Side-chain swaps in a minibinder against an Anaerolineae nucleotidyltransferase domain

The target was a nucleotidyltransferase domain-containing protein from an Anaerolineae bacterium.

Target sequence: MTDSVRDHLGIDDLIKDKREAIIQLAAQYGASNVRVFGSVARGDANESSDIDLLIDQDWSRLSGWGGMALVVALEELLGRKVDVATVEELKPHIQKQALKEAVRL

Starting binder sequence: SIKEEIEKPMKELEEFIKENKIKGRAAEVFLEVAKESFADEEFFRKYAKAEKEGNQKEVWRLLKKPFKRVKKRIRAAQ

The predicted pose of the binder on its target:
Amino acid sequence: MTDSVRDHLGIDDLIKDKREAIIQLAAQYGASNVRVFGSVARGDANESSDIDLLIDQDWSRLSGWGGMALVVALEELLGRKVDVATVEELKPHIQKQALKEAVRL
Amino acid sequence: SIKEEIEKPMKELEEFIKENKIKGRAAEVFLEVAKESFADEEFFRKYAKAEKEGNQKEVWRLLKKPFKRVKKRIRAAQ
């Protein structure tokens, strides 16, 4: 049945009831103000889409590979690829769009 | 030598692996990719400078590409 491919997926479809768990994991690594952007925030994701997260990071709370530990934990929690970025590491044009579409968890 | 200079960041990675309960092949891949990355003299100098300056924002940025290689290599082994 080819009409069973799910698309137009959003936060309720891919994040579901895990908002608080994401926030708690982020806080363990000094990350706050967790937002979803990209296709999931726009409601146009599909079952293979990555989840793009935007955070504010307290850099005094990280050392070495610590930031990647958050990504590992989130991928395990959400069962799919997760990309995590801070605002300042995005290119200026991407920053504007990401902030416009971002949905705070 | 570069071997002696990477002992500390490699030990920190081992602690990261243990703390995050990364086991088996995944742990091996993290260590392999880290060794490969730190063996690149230009990469290691940037990493070491960022660490010495406490610039964890730059450490974060530098480690994203190696981390993508870790994820890709782990998936290829499954």

None of these binders was made or assayed, so every structure and every effect on binding is a prediction.

The first mutant carried A34M in the binder's second helix and was predicted to improve binding over the starting design. Both alanine and methionine lay against the target's W65, but the longer, flexible methionine could plausibly cover more of that broad indole ring. This mutant became the reference for the next comparison.

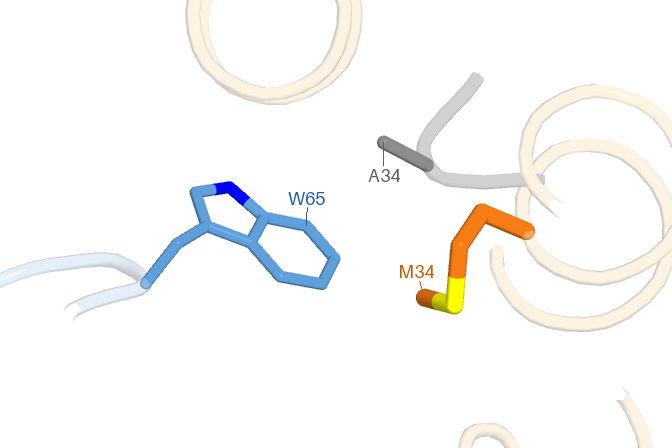
A34M beside the target's W65, with the old side chain in gray, the new one in orange and the target in blue. Here and below, any dashes link polar atoms that lie close in one sampled model; the text counts only contacts that most of the models share.

With F16M, in the first helix, computed binding went down sharply. The phenylalanine had rested against the target's W65, M68 and A69, whereas methionine kept only W65. A wide, rigid ring seemed better able to span this nonpolar patch than a slender chain. The reference stayed as it was.

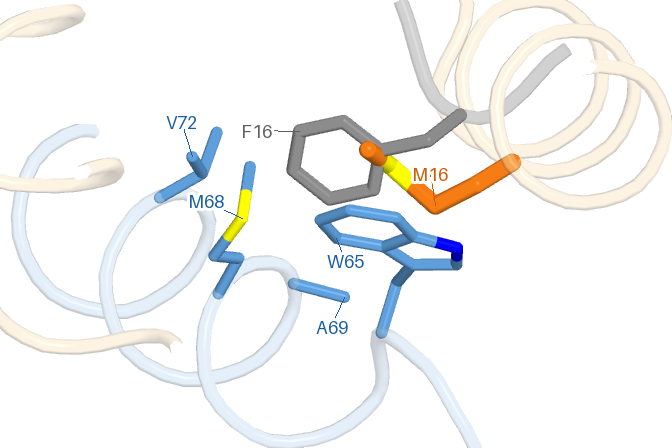
F16M with the target's W65, M68, A69 and V72.

P9H, earlier in the same helix, was predicted to be tolerated. Proline had only grazed the target's W65, and histidine made no lasting contact, which suggested that the position lay outside the working interface. The swap was not kept.

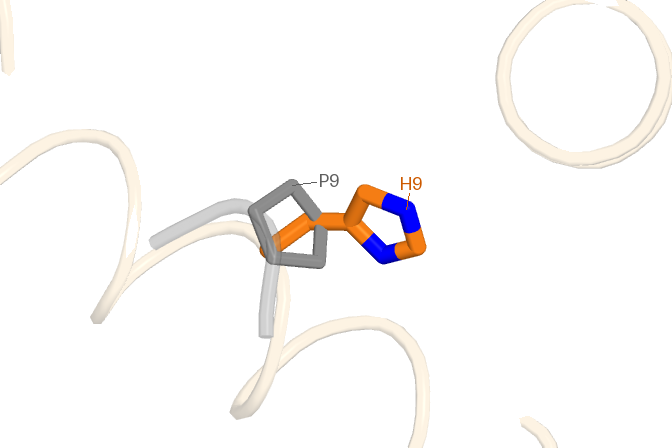
P9H, with no target residue near enough to be drawn.

The mutant E12D+F16Q+K68E was predicted to diminish binding greatly and was discarded. Polar glutamine at position 16 held the target's W65 but lost M68 and A69, as methionine had. The shorter aspartate at position 12 gave up a faint touch on W65, and glutamate at position 68, in the fourth helix, put a negative charge near the target's acidic D83. Lost packing and repulsion could both have contributed.

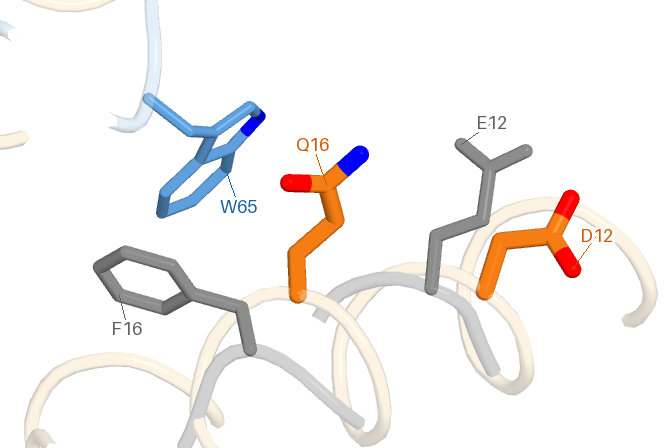
F16Q and E12D near the target's W65, with the old binder laid onto the new pose.

K68M left computed binding essentially unchanged, and the reference stood. The lysine had only brushed the target's D83, and methionine made no persistent contact. A positive charge therefore appeared dispensable here, though this did not show that a negative one would be harmless.

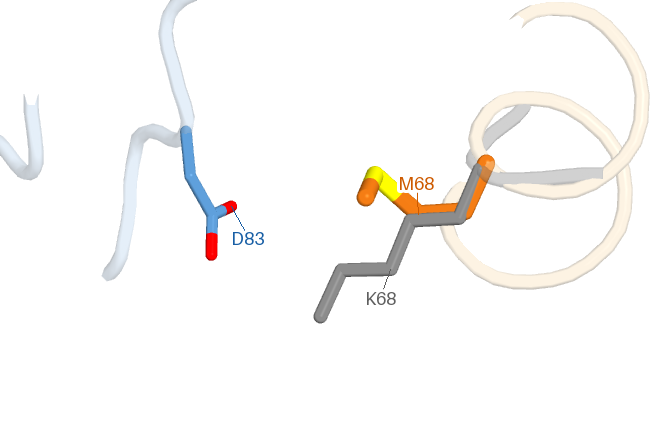
K68M near the target's D83.

F16Q+W60I+K71L was predicted to be severely damaging and was dropped. The complex could not be modelled reliably, so only the old contacts offered clues. Besides F16, the swaps removed two fourth-helix residues. W60 had nestled among the target's W59, L62, G67 and V84 while hydrogen bonding to E89, and K71 had formed a salt bridge with the target's E75 and a hydrogen bond to the V82 backbone. Isoleucine and leucine side chains could supply none of those polar bonds, but no single swap could be blamed.

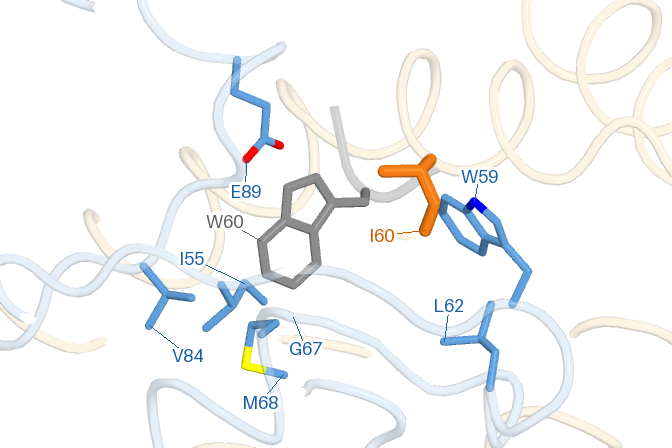
W60I among target residues including W59, L62, G67, M68, V84 and E89.

L31K, in the second helix, was predicted to boost binding and joined A34M in the reference. Neither leucine nor lysine engaged the target, so any effect was probably indirect. Elsewhere, the binder's F38 settled against the target's W65, Y47 hydrogen bonded to that same tryptophan, and Q56 met the target's W59, while the binder's F67 left V71 and V72. The helices may have shifted to enclose W65 more fully.

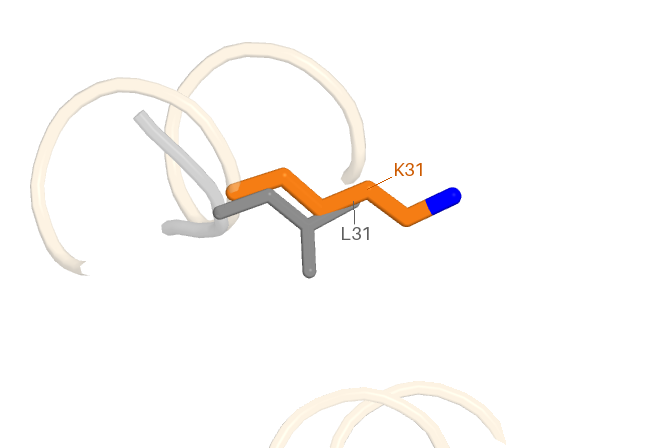
L31K, with no target residue close enough to show.

For L13W+F16M+R75M, computed binding fell steeply, and the swaps were set aside. Tryptophan at position 13 reached the target's M68 as well as W65, and methionine at position 75 replaced an arginine that had sat near the like-charged K81 of the target. However, position 16 again lost M68 and A69, and the binder's M34, F38 and Y47 all lost their hold on W65. F16M had been costly alone, so the worth of the other two swaps remained unclear.

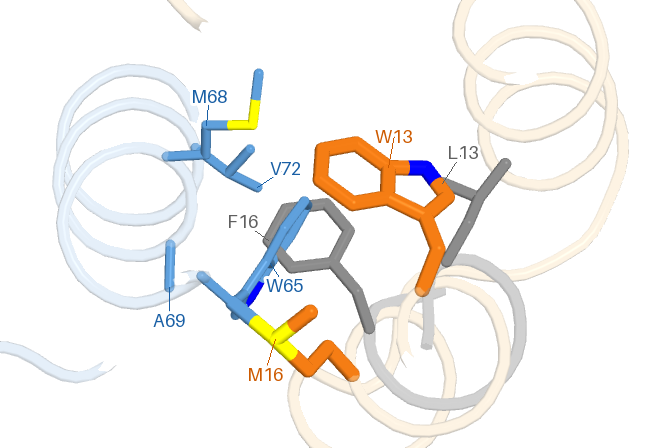
F16M and L13W with the target's W65, M68, A69 and V72.

N20L, in the first helix, was predicted to impair binding and was not retained. Asparagine had touched the target's A69, and leucine reached both A69 and V72, a seemingly good nonpolar match. Yet the binder's Y47 lost its hydrogen bond to W65, Q56 left the target's W59, and W60 left M68. The local gain may have come at the expense of the wider fit.

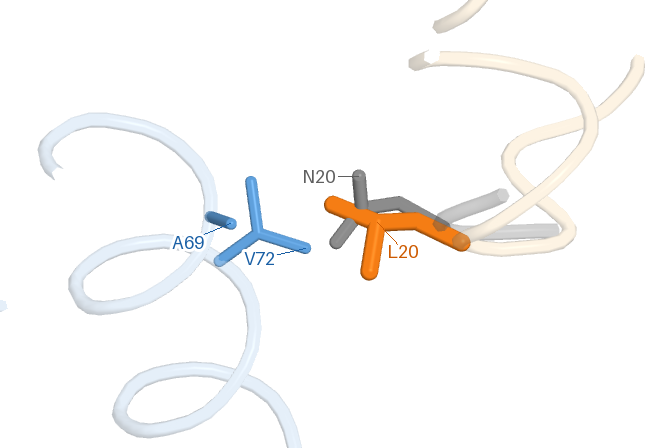
N20L beside the target's A69 and V72.

Y47F+Q56F+F67L was predicted to diminish binding substantially, leaving the reference in place. Without its hydroxyl, position 47 in the third helix could no longer hydrogen bond to the target's W65. In the fourth helix, phenylalanine at position 56 stayed against the target's L62 and S63 but gave up W59 and glutamine's hydrogen bond to the G64 backbone. Leucine at position 67 traded W65 for V71. The lost hydrogen bonds were plausible causes, although their share could not be separated.

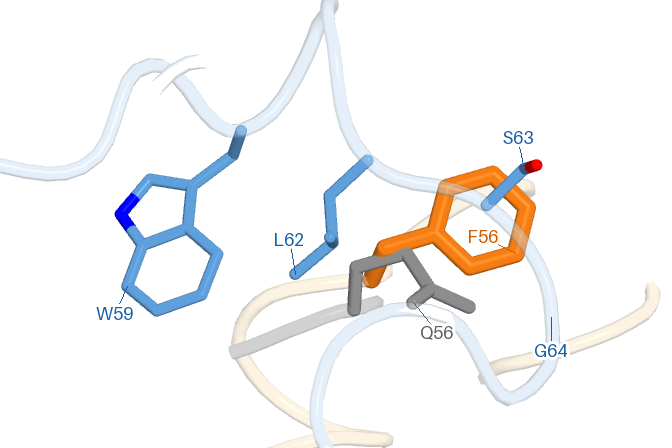
Q56F with the target's W59, L62, S63 and G64.

Computed binding went down markedly with F16L, which was also discarded. Leucine preserved the contacts with the target's W65 and A69 but missed M68. Every replacement modelled in place at position 16 had lost M68, suggesting that the site needed phenylalanine's reach and flat shape as well as its hydrophobicity.

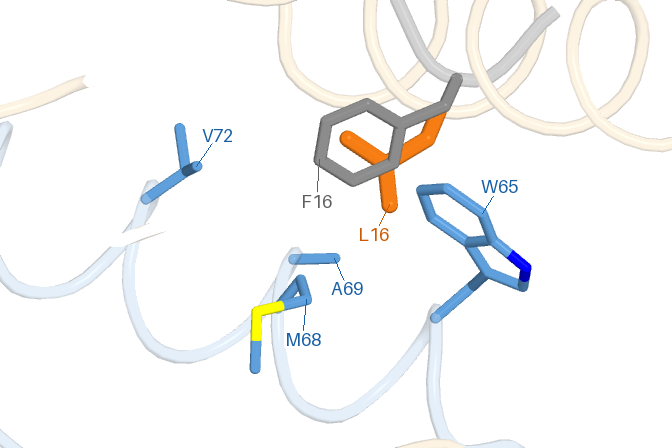
F16L facing the target's W65, M68, A69 and V72.

Y47R was predicted to be damaging and was not carried forward. Tyrosine had hydrogen bonded to the target's W65, whereas arginine made only glancing contact, and the binder's W60 also slipped off the target's M68 and V71. A tyrosine hydroxyl can accept a hydrogen bond from an indole NH, which neither arginine nor the earlier phenylalanine could readily do. That may explain the preference.

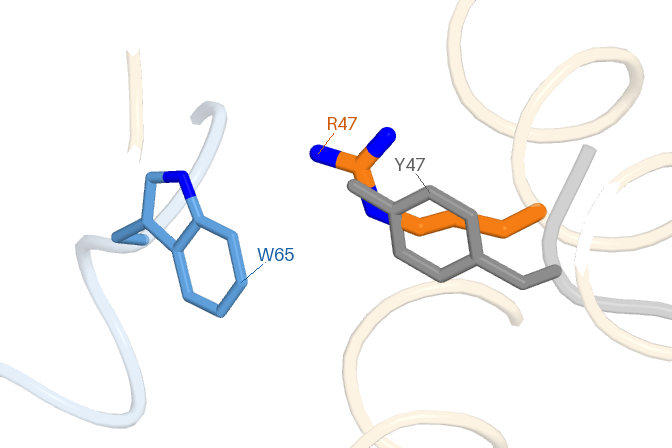
Y47R next to the target's W65.

The combination M34G+W60Y+L63F was predicted to impair binding, so the reference was unchanged. Glycine at position 34 abandoned the target's W65 and may also have loosened its helix. Tyrosine at position 60 kept the target's W59, G67 and M68 and added G64, but lost V71, V84 and the hydrogen bond to E89. Phenylalanine at position 63 met W65 and M68 just as leucine had. The contacts pointed to the first two swaps, though neither was tried alone.

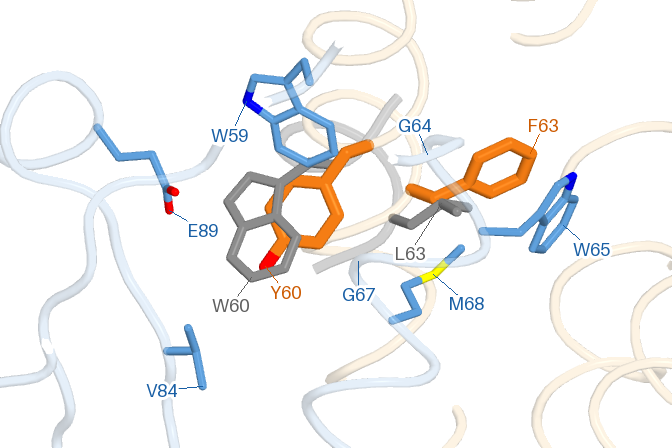
W60Y and L63F among target residues including W59, W65, M68, V84 and E89.

With F67L by itself, computed binding went down, and phenylalanine was retained. The ring had bridged the target's W65 and M68, while leucine touched M68 and V71 instead. The binder's Y47 also lost its hydrogen bond to W65, so the enclosure around that tryptophan seemed to weaken. The drop was smaller than for Y47F+Q56F+F67L, implying that one or both of the other swaps there had added to the harm.

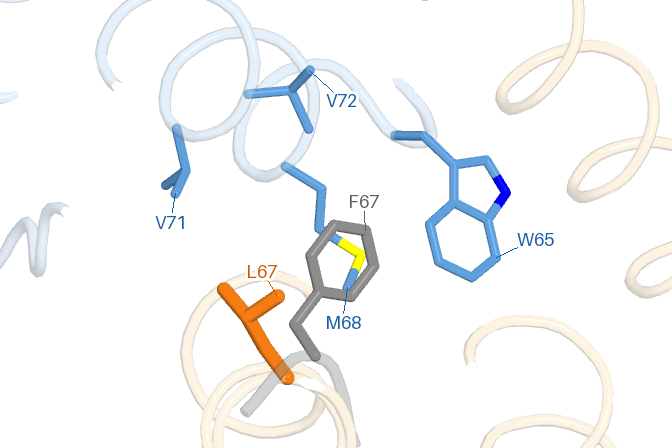
F67L with the target's W65, M68, V71 and V72.

L13M, in the first helix, was predicted to be tolerated but was not adopted. Methionine lay against the target's W65 as leucine had, and the binder's F30 also came into contact with that ring. Unlike position 16, this site appeared to accept either medium-sized nonpolar side chain.

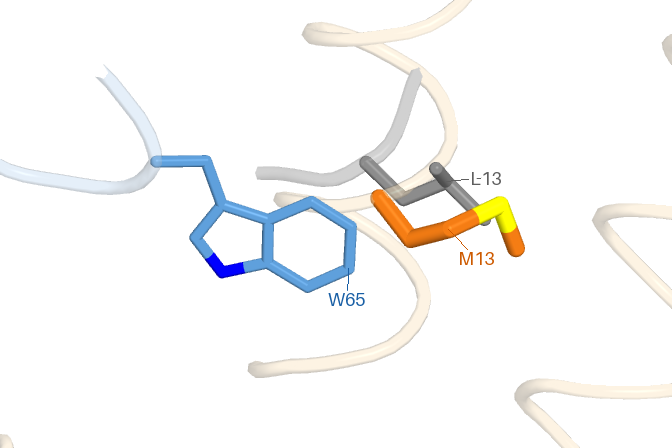
L13M against the target's W65.

I6T+P9A+A27E was predicted to be advantageous and became the reference. None of these positions, spread over the first two helices, held a contact with the target before or after. Elsewhere, the binder's F16 extended to the target's V72, F30 met W65, and R75 no longer sat close to the target's like-charged K81. Replacing a helical proline with alanine may have steadied the first helix, but P9H had brought no gain, and the contacts could not assign credit to any one swap.

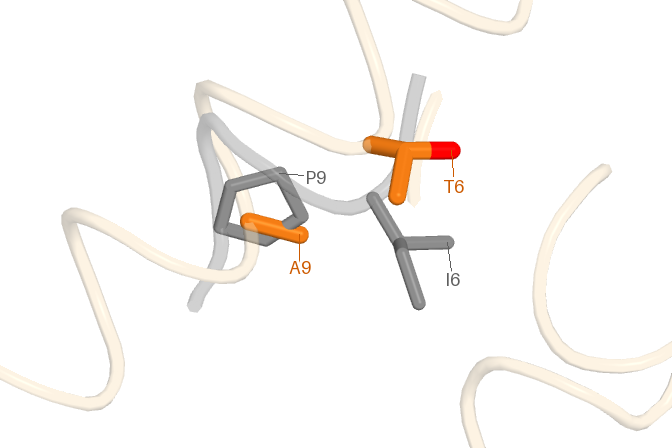
I6T and P9A, with no target residue within drawing range.

That mutant was the best overall. It carried I6T+P9A+A27E+L31K+A34M, had a confidently modelled interface, and was predicted to improve binding greatly over the starting design.

Final binder sequence: SIKEETEKAMKELEEFIKENKIKGRAEEVFKEVMKESFADEEFFRKYAKAEKEGNQKEVWRLLKKPFKRVKKRIRAAQ

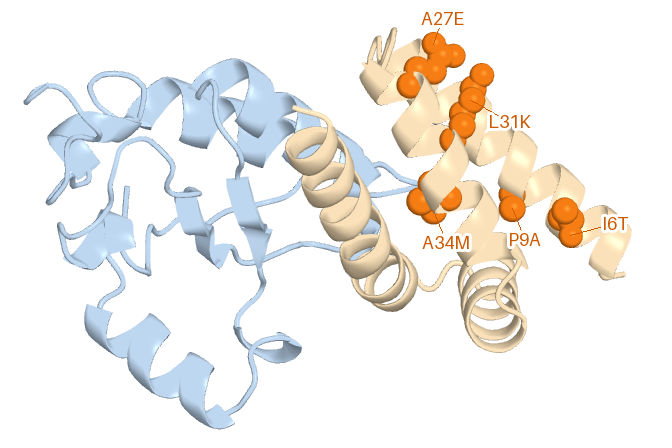
The final complex, with the target in pale blue, the binder in pale orange and the side chains that differ from the start as orange spheres.

Above all, the predictions favored enclosing the target's W65 and neighboring M68 in nonpolar side chains. On the binder, that meant phenylalanine at positions 16 and 67, methionine over alanine at 34, leucine or methionine at 13, and a hydrogen-bonding tyrosine at 47, supported by F30, F38 and L63.

The final model also favored a large tryptophan at binder position 60, reaching from the target's W59 to V84 and E89, and a glutamine at 56 bonding to the target's G64 backbone. Basic binder residues paired with acidic target residues: K57 with E88, K64 with E89, K71 with E75 and D83, and R75 with D50. None of these binder residues was swapped alone, so their individual importance was less certain.

The predictions argued against replacing the rings at binder positions 16, 47 and 67 with nonaromatic side chains, against leucine at 20 and, more tentatively, against an acid facing the target's D83. They favored preserving the aromatic core and seeking further gains at positions away from the target, where most of the retained swaps lay.